# Substitutions in a nanobody against a DUF370 domain-containing protein

The target is a DUF370 domain-containing protein from Eubacteriales.

Target sequence: MIYMYIHIGGDITLPSDKIIGIFDIEKTSVNKDVNDYLMKLQKQGRIYYVSYDMPKSFIVTKDYVYISNVSVFTLKRRFADNEIRSEI

Starting nanobody, numbered sequentially along the chain: QVQLQESGGGLVQAGGSLRLSCTTSGFTESIFLVSWFRQAPGEEREFVGAIQVGNGVTDYADSVKGRFTISRDNAKNTFYLQMNSLKTEDTAVYYCAAIGLRDLLRRGEYPYWGQGTQVTVSS

Backbone model:
Amino acid sequence: MIYMYIHIGGDITLPSDKIIGIFDIEKTSVNKDVNDYLMKLQKQGRIYYVSYDMPKSFIVTKDYVYISNVSVFTLKRRFADNEIRSEI
Amino acid sequence: QVQLQESGGGLVQAGGSLRLSCTTSGFTESIFLVSWFRQAPGEEREFVGAIQVGNGVTDYADSVKGRFTISRDNAKNTFYLQMNSLKTEDTAVYYCAAIGLRDLLRRGEYPYWGQGTQVTVSS
């Protein structure tokens, strides 16, 4: 058992097994279902900005959606490195 | 659409305190982030601090950390910047700005700004 964490921007590091999905903000911005989902979470206080720089991604977990300035490409690379170590 | 109006600026002695208000109107339920910025003459606009509206988390620039506090009223239409232990270098026009859901989804910048309120700290 290897304890795996992914840095998602700012001071925030998440356990990799808590991450449900990683999404590009530009590519998802036109989806009405995504808009409705984010508005619902905002009303529940479950949107968290990791930094105040230009957002590039949002990371879905059970408890929060994190708005991050780290690109989806970078996050997926970090995730893939952890999965290679744990999958064996 | 969201509209913002700052108030509460003025002249204050160094070491003193001042509270700025940012009153929001329009589709305020769509506001995700409110930030304060300041700009002194001949300077670039400087980030002061922010509040994440849904969860109440605040953050501050190092230059004001421990002296400034951001809060929101119970009616949720007014945000405050409490400025304590003021210094002459805090002299600036202070702006509040907001980002909403639509702007988040379009690689948001702060599309909503107030007109600014002057704060002058005299020695």
């Amino acid at each position: 058992m290897i304890y795996m964490y992914i840095h998602i921007g700012g001071d925030i590091t998440l356990p990799s097994d808590k991450i449900i999905g990683i999404f590009d903000i530009e590519k998802t911005s036109v989806n009405k279902d995504v808009n409705d989902y984010l508005m619902k979470l905002q009303k529940q206080g479950r949107i968290y900005y990791v930094s105040y720089d230009m957002p590039k991604s949002f990371i879905v977990t059970k408890d929060y959606v994190y708005i991050s300035n780290v690109s989806v490409f970078t996050l997926k690379r970090r995730f893939a490195d952890n999965e290679i170590r744990s999958e064996i | 659409q969201v509209q913002l109006q700052e108030s509460g600026g003025g002249l204050v002695q160094a070491g003193g305190s001042l509270r700025l208000s940012c009153t929001t109107s329009g589709f305020t339920e769509s506001i995700f982030l409110v930030s304060w910025f300041r700009q002194a003459p001949g300077e670039e606009r400087e980030f002061v601090g922010a509040i994440q509206v849904g969860n109440g988390v605040t953050d501050y620039a190092d230059s004001v950390k421990g002296r400034f506090t951001i809060s929101r009223d119970n009616a949720k239409n007014t945000f405050y910047l409490q400025m304590n232990s003021l210094k002459t270098e805090d002299t600036a026009v202070y702006y509040c700005a907001a980002i909403g859901l639509r702007d988040l989804l379009r690689r948001g910048e702060y599309p909503y700004w107030g007109q600014g309120t002057q704060v002058t700290v005299s020695s």

All structures and binding outcomes described here are computed rather than measured.

## Gln52Val

Following Gln52Val, the complex shows greatly impaired predicted binding. In CDR2, binder Gln52 lies against target Tyr49 and hydrogen-bonds to its backbone and to target Tyr52. A valine side chain cannot form these bonds, which may explain the loss, although the mutant cannot be placed reliably on the target. The starting design remains the parent sequence.

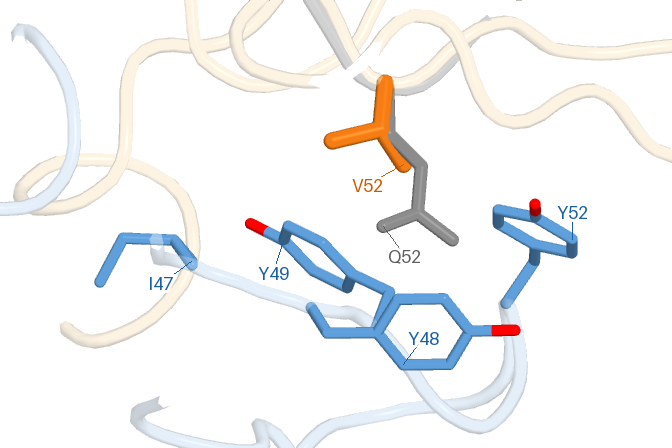
Gln52Val laid onto the parent's pose, with the old side chain gray, the new one orange, and target Ile47, Tyr48, Tyr49 and Tyr52 blue. Here and below, any dashes link polar atoms that lie close in one sampled model; only those that persist from model to model count as bonds in the text.

## Gln52Leu

If the binder takes on Gln52Leu, its engagement with the target will likely be severely impaired. Leucine is closer to glutamine in size, yet it too gives no dependable binding geometry. The two mutants together suggest that the polar amide matters, and Gln52 stays.

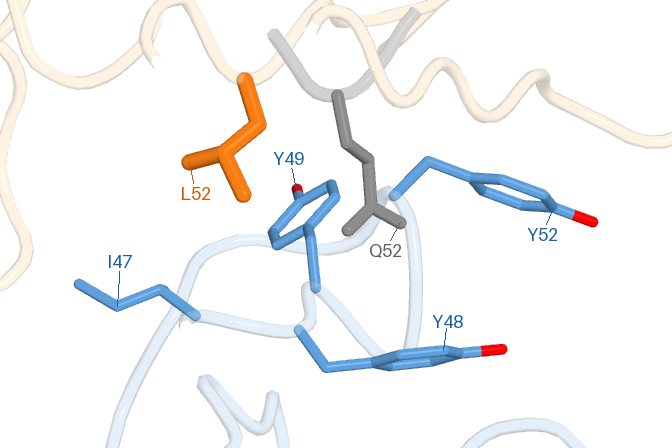
Gln52Leu with target Ile47, Tyr48, Tyr49 and Tyr52.

## Phe32Asn

Computed binding for Phe32Asn is essentially unaltered. In CDR1, Phe32 rests against target Met39, Gln42 and Ile47. Asparagine touches target Gln42 and Tyr49 and hydrogen-bonds to the latter, while binder Leu101 loses contact with target Asn35. The new bond may offset the lost nonpolar packing. The parent sequence keeps Phe32.

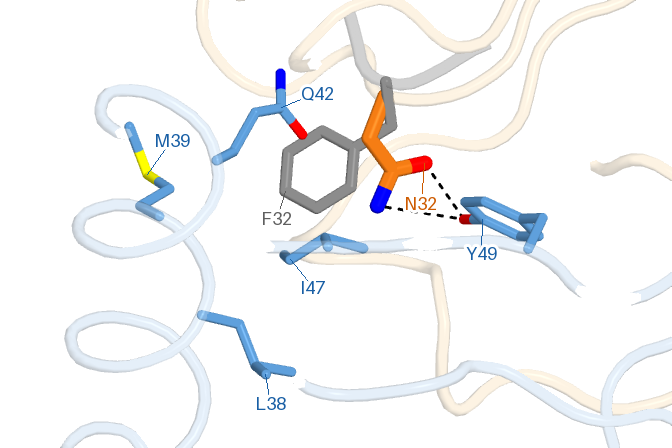
Phe32Asn with target Leu38, Met39, Gln42, Ile47 and Tyr49.

## Gly108Met

Against the parent sequence, Gly108Met likely wins on binding by a wide margin. Direct contacts do not explain this: the CDR3 glycine only grazes target Pro55, and methionine has no consistent partner on the target.

Elsewhere, binder Leu105 gains target Ile25 and Ile67, and binder Leu101 exchanges target Asn35 for Gln42. Binder Phe32 and Leu104 lose target Met39 and Ile67, respectively. Replacing a flexible glycine may favor a loop shape that seats Leu105 better. Met108 is carried forward.

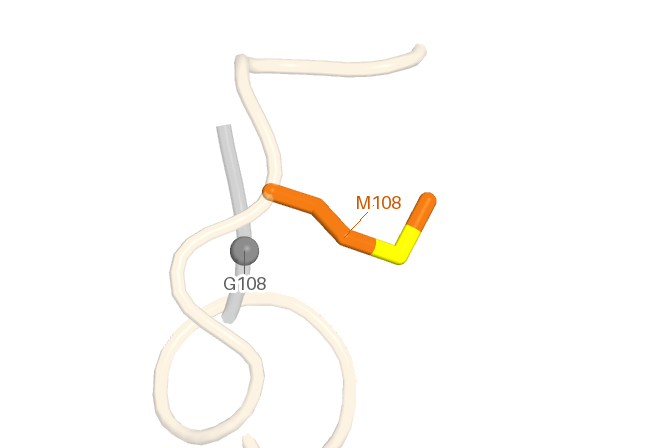
Gly108Met with the old binder laid onto the new pose and no target residue near enough to draw.

## Glu29Ser

If Glu29Ser is made, the binder is predicted to bind the target less well. Both residues at this CDR1 position only brush target Gln42, so the contacts leave the decline unexplained. Glu29 is retained.

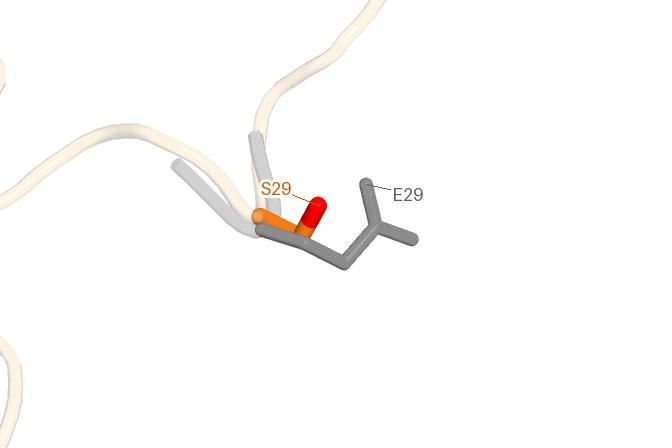
Glu29Ser, with no target residue near enough to draw.

## Asp59Tyr

Following Asp59Tyr, the modelled complex shows improved binding. In CDR2, Asp59 contacts only target Tyr52. Tyrosine spreads across target Tyr49, Ser51 and Tyr52 and hydrogen-bonds to the Tyr49 backbone. A ring tipped with a hydroxyl plausibly suits this mixture of aromatic surface and exposed backbone.

Binder Gln52 gives up its packing on target Tyr49 and its bond to target Tyr52, but gains a bond to the backbone of target Ile47. Binder Phe47 and Leu105 pick up target Tyr52 and Pro55, respectively. Tyr59 joins the parent sequence.

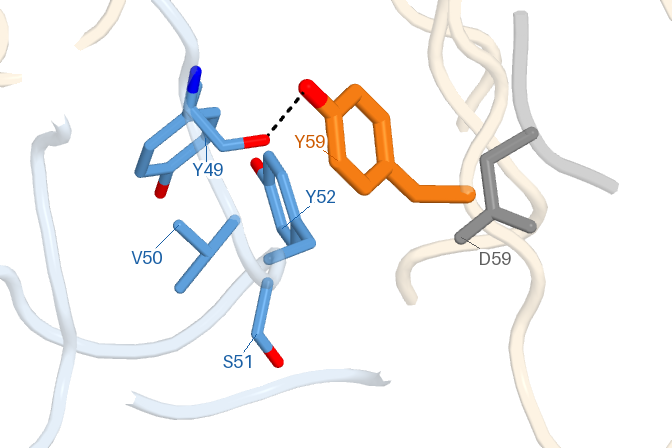
Asp59Tyr with target Tyr49, Val50, Ser51 and Tyr52.

## Arg102Leu

If the binder takes on Arg102Leu, its engagement with the target will likely be enhanced. The CDR3 arginine scarcely reaches the target's helical residues Asn35 and Met39, whereas leucine settles against both. A compact nonpolar side chain probably fits beside methionine better than a long, charged one. Binder Leu101 also gains packing with target Ile47, and binder Arg107 with target Glu26. Leu102 is carried forward.

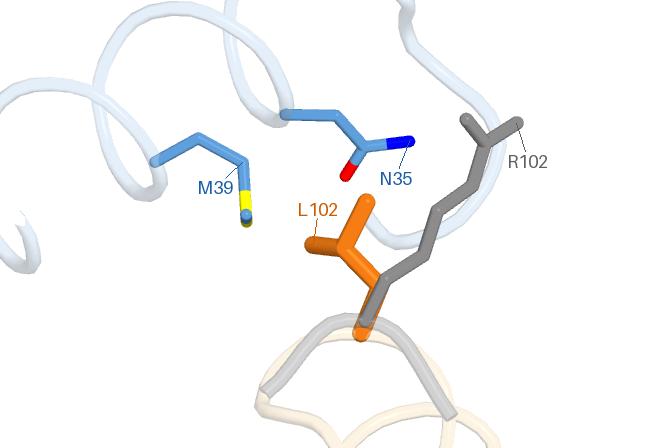
Arg102Leu with target Asn35 and Met39.

## Ile31Leu

Computed binding for Ile31Leu is about the same as for the parent sequence. This CDR1 residue hydrogen-bonds to target Gln42 through its own backbone, which either isomer can supply. Binder Leu101 loses target Ile47 at no evident cost. Ile31 stays.

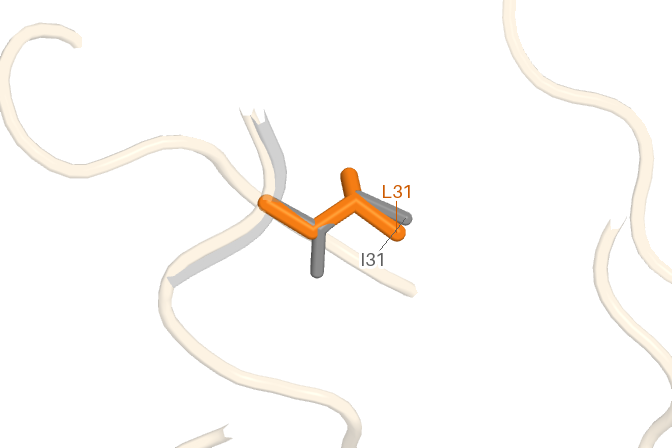
Ile31Leu, with no target residue near enough to draw.

## Arg107Tyr

Against the parent sequence, Arg107Tyr likely ties on binding. In CDR3, Arg107 lies against target Glu26 and Met54, forms a salt bridge with Glu26 and hydrogen-bonds to the backbone of target Pro55. Tyrosine keeps only a marginal contact with Met54. Arginine's polar interactions may do little more than repay the cost of removing water from the groups involved. The substitution is not adopted.

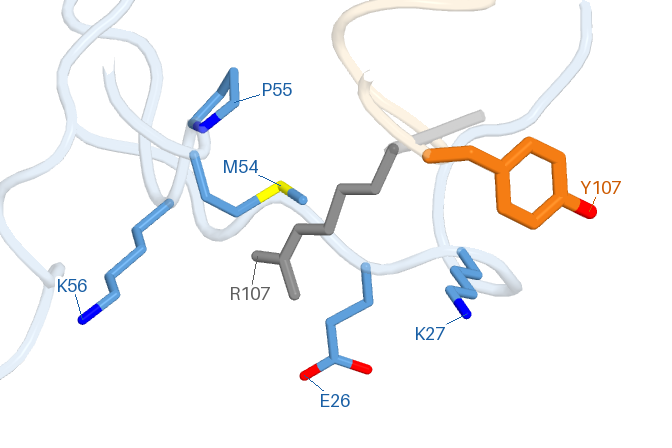
Arg107Tyr with target Glu26, Lys27, Met54, Pro55 and Lys56.

## Phe32Tyr

If Phe32Tyr is made, the binder is expected to bind far worse. Tyrosine preserves the ring's contacts with target Gln42, Ile47 and Tyr49 and adds hydrogen bonds to the backbones of the last two, so the contacts alone do not explain the result. One possibility is that a hydroxyl at the end of a rigid ring is costly to accommodate here. Phe32 is retained.

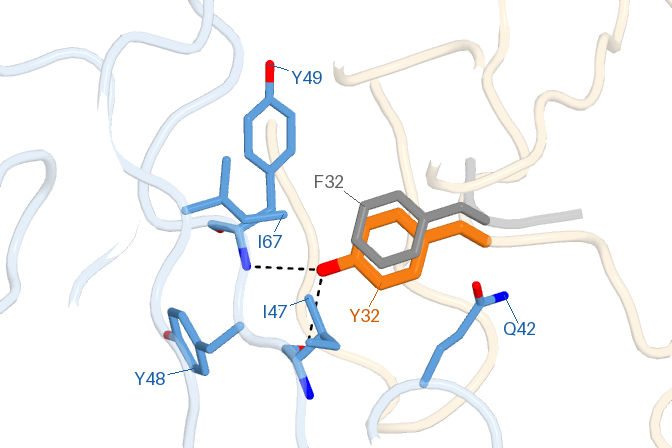
Phe32Tyr with target Gln42, Ile47, Tyr48, Tyr49 and Ile67.

## Arg107Asn

Following Arg107Asn, predicted binding is essentially unchanged. Asparagine touches target Met54 but lacks arginine's links to target Glu26 and Pro55, and binder Leu101 loses target Ile47. The salt bridge again appears dispensable. The parent sequence stands.

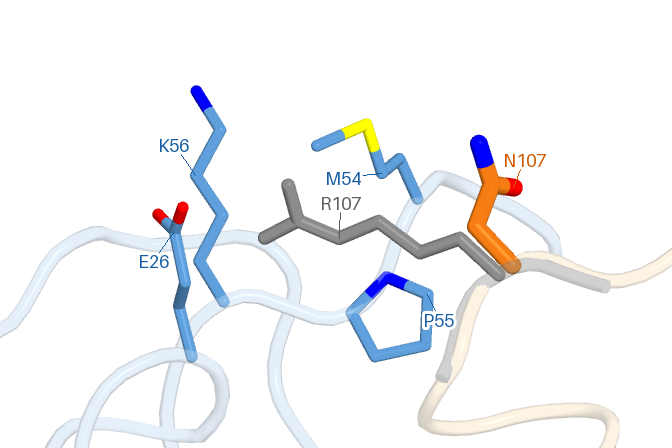
Arg107Asn with target Glu26, Met54, Pro55 and Lys56.

## Tyr59Asp

If the binder takes on the reversion Tyr59Asp, its engagement will likely be impaired. Aspartate keeps target Tyr52 but loses Ser51 and Tyr49, including the backbone bond. Binder Phe47 and Tyr110 also lose their contacts with target Tyr52. Binder Gln52 returns to packing against target Tyr49, and binder Asn55 takes over its bond to the backbone of target Ile47. The reversal supports the value of Tyr59, which is kept.

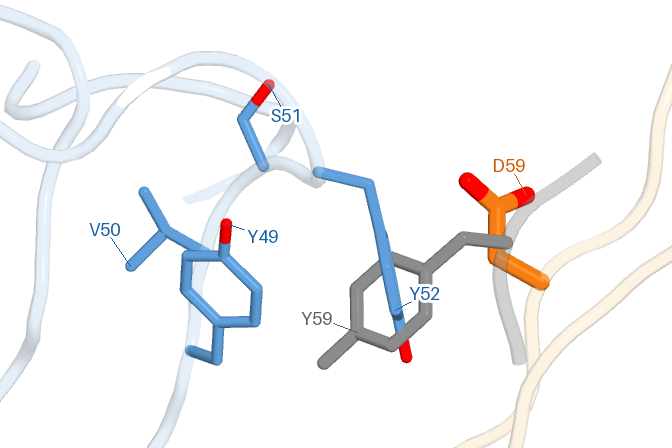
Tyr59Asp with target Tyr49, Val50, Ser51 and Tyr52.

## Gln52Val in the Asp59Tyr+Arg102Leu+Gly108Met background

Computed binding for Gln52Val is much weaker than for the current parent sequence. Here glutamine hydrogen-bonds to the backbones of target Ile47 and Tyr49, while valine merely leans on Tyr49. Nonpolar contact apparently cannot replace the amide's bonds to this strand, even with the other substitutions present. Gln52 stays.

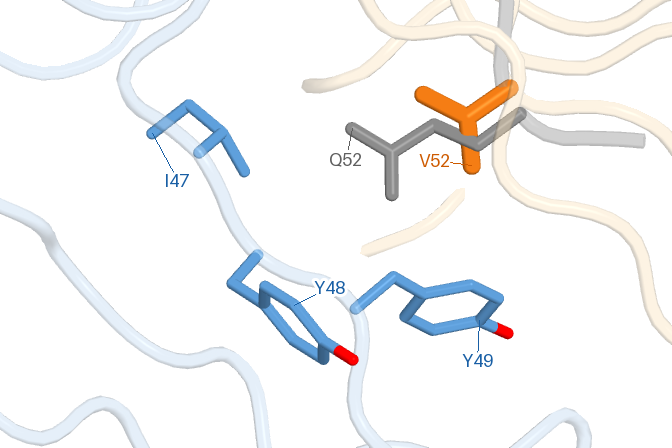
Gln52Val with target Ile47, Tyr48 and Tyr49.

## Phe32Leu

Against the parent sequence, Phe32Leu likely loses on binding. Leucine only skims target Gln42 and Ile47 and no longer reaches Tyr49. New contacts from binder Glu29 to target Gln42 and Lys43 seem not to compensate. Leucine may fall short because it gives up the ring's packing without adding a hydrogen bond, as asparagine does in the starting design. Phe32 is kept.

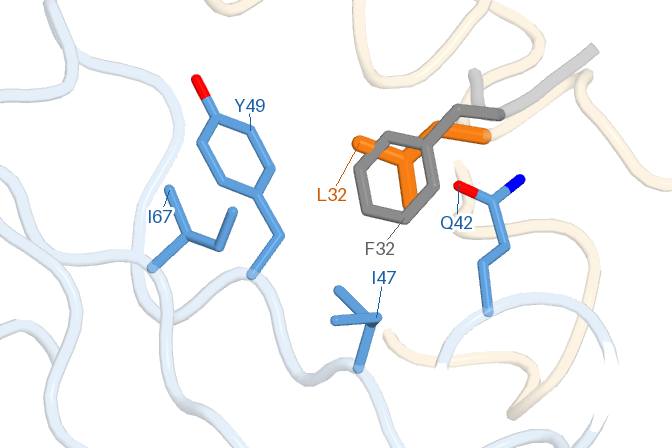
Phe32Leu with target Gln42, Ile47, Tyr49 and Ile67.

## Leu105His

If Leu105His is made, the binder is predicted to bind far worse. In CDR3, Leu105 occupies a nonpolar patch formed by target Ile25, Pro55 and Ile67. A polar imidazole probably suits this patch poorly, although the mutant's placement is too uncertain to assign contacts. Leu105 is retained.

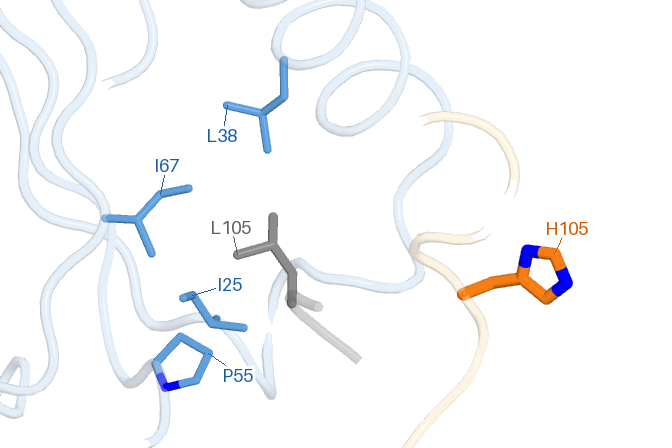
Leu105His laid onto the parent's pose, with target Ile25, Leu38, Pro55 and Ile67.

## Leu105Gly

Following Leu105Gly, the modelled complex shows sharply impaired binding. Glycine gives up the nonpolar patch and offers only a backbone hydrogen bond to target Ser29.

The effects spread to other loops. Binder Phe32 shifts from target Gln42 and Ile47 to Ile67, binder Ser30 meets target Met39, and binder Gln52 trades its bond to target Ile47 for packing on Tyr49. Both mutants at position 105 suggest that leucine is a hydrophobic anchor, and it stays.

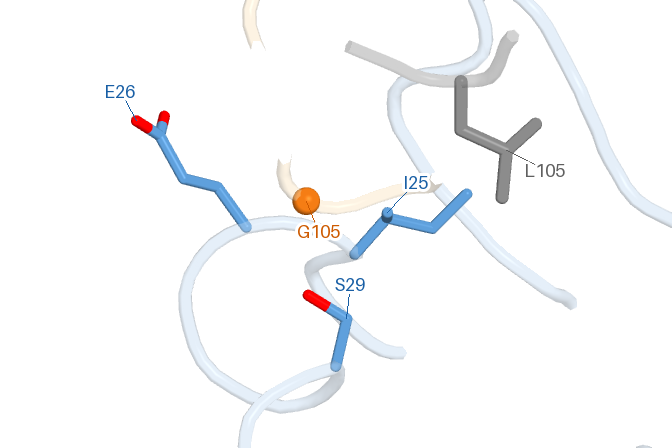
Leu105Gly with the old binder laid onto the new pose, beside target Ile25, Glu26 and Ser29.

## Arg106His

If the binder takes on Arg106His, its engagement will likely be preserved. The CDR3 arginine makes only glancing contact with target Ser29 and Asn35. Histidine rests on Ser29 and hydrogen-bonds to its backbone, while binder Leu101 loses target Ile47. These changes may cancel, or each may matter little. The parent sequence keeps Arg106.

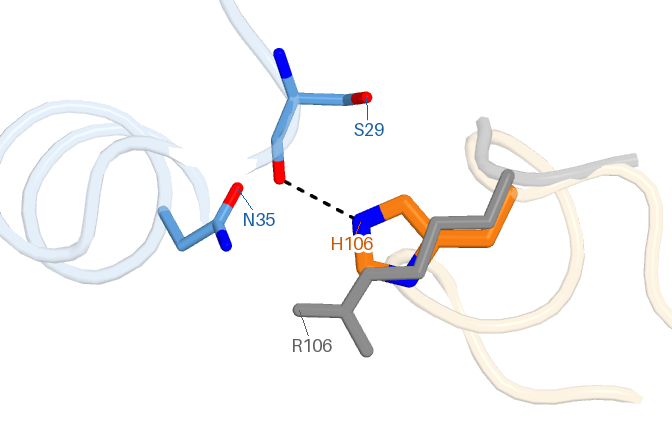
Arg106His with target Ser29 and Asn35.

## Arg107Phe

Computed binding for Arg107Phe is effectively unaltered. The ring lies against target Met54 and Pro55, without arginine's salt bridge to target Glu26 or its bond to the Pro55 backbone. As with tyrosine and asparagine, the result suggests a tolerant position. Arg107 is retained.

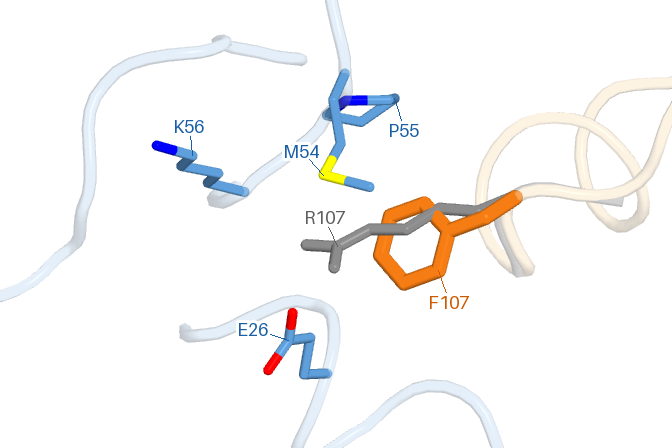
Arg107Phe with target Glu26, Met54, Pro55 and Lys56.

## Asp59Tyr+Arg102Leu+Gly108Met

The best design overall carries Asp59Tyr+Arg102Leu+Gly108Met. It is predicted to bind far better than the starting nanobody, and its interface is modelled with confidence.

Final sequence: QVQLQESGGGLVQAGGSLRLSCTTSGFTESIFLVSWFRQAPGEEREFVGAIQVGNGVTYYADSVKGRFTISRDNAKNTFYLQMNSLKTEDTAVYYCAAIGLLDLLRRMEYPYWGQGTQVTVSS

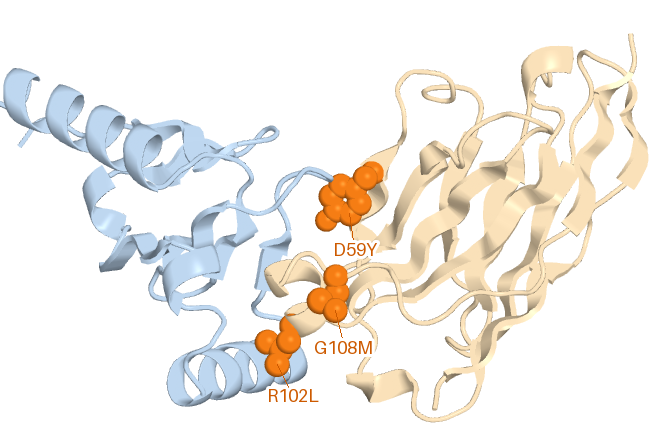
The final complex, with the target pale blue, the binder pale orange and the side chains of Asp59Tyr+Arg102Leu+Gly108Met as orange spheres.

## What the target wants from a binder

Along the target segment from Ile47 to Tyr52, the predictions favor hydrogen bonds to the backbone combined with aromatic packing. Binder Gln52 supplies an amide, Tyr59 a ring and a hydroxyl, and Phe32 a plain ring. Binder Leu33, Phe47, Ala50 and Tyr110 also surround target Tyr52, but their individual contributions are untested.

In CDR3, the predictions favor nonpolar side chains: Leu105 against target Ile25, Pro55 and Ile67, and Leu102 against target Asn35 and Met39. Methionine is strongly preferred to glycine at binder position 108, perhaps through its effect on loop shape. Binder positions 31, 106 and 107 tolerate the substitutions tried but gain nothing from them.

The changes to avoid in the binder, on these predictions, are aliphatic replacements for Gln52, histidine or glycine at 105, aspartate at 59, serine at 29, and leucine or especially tyrosine at 32.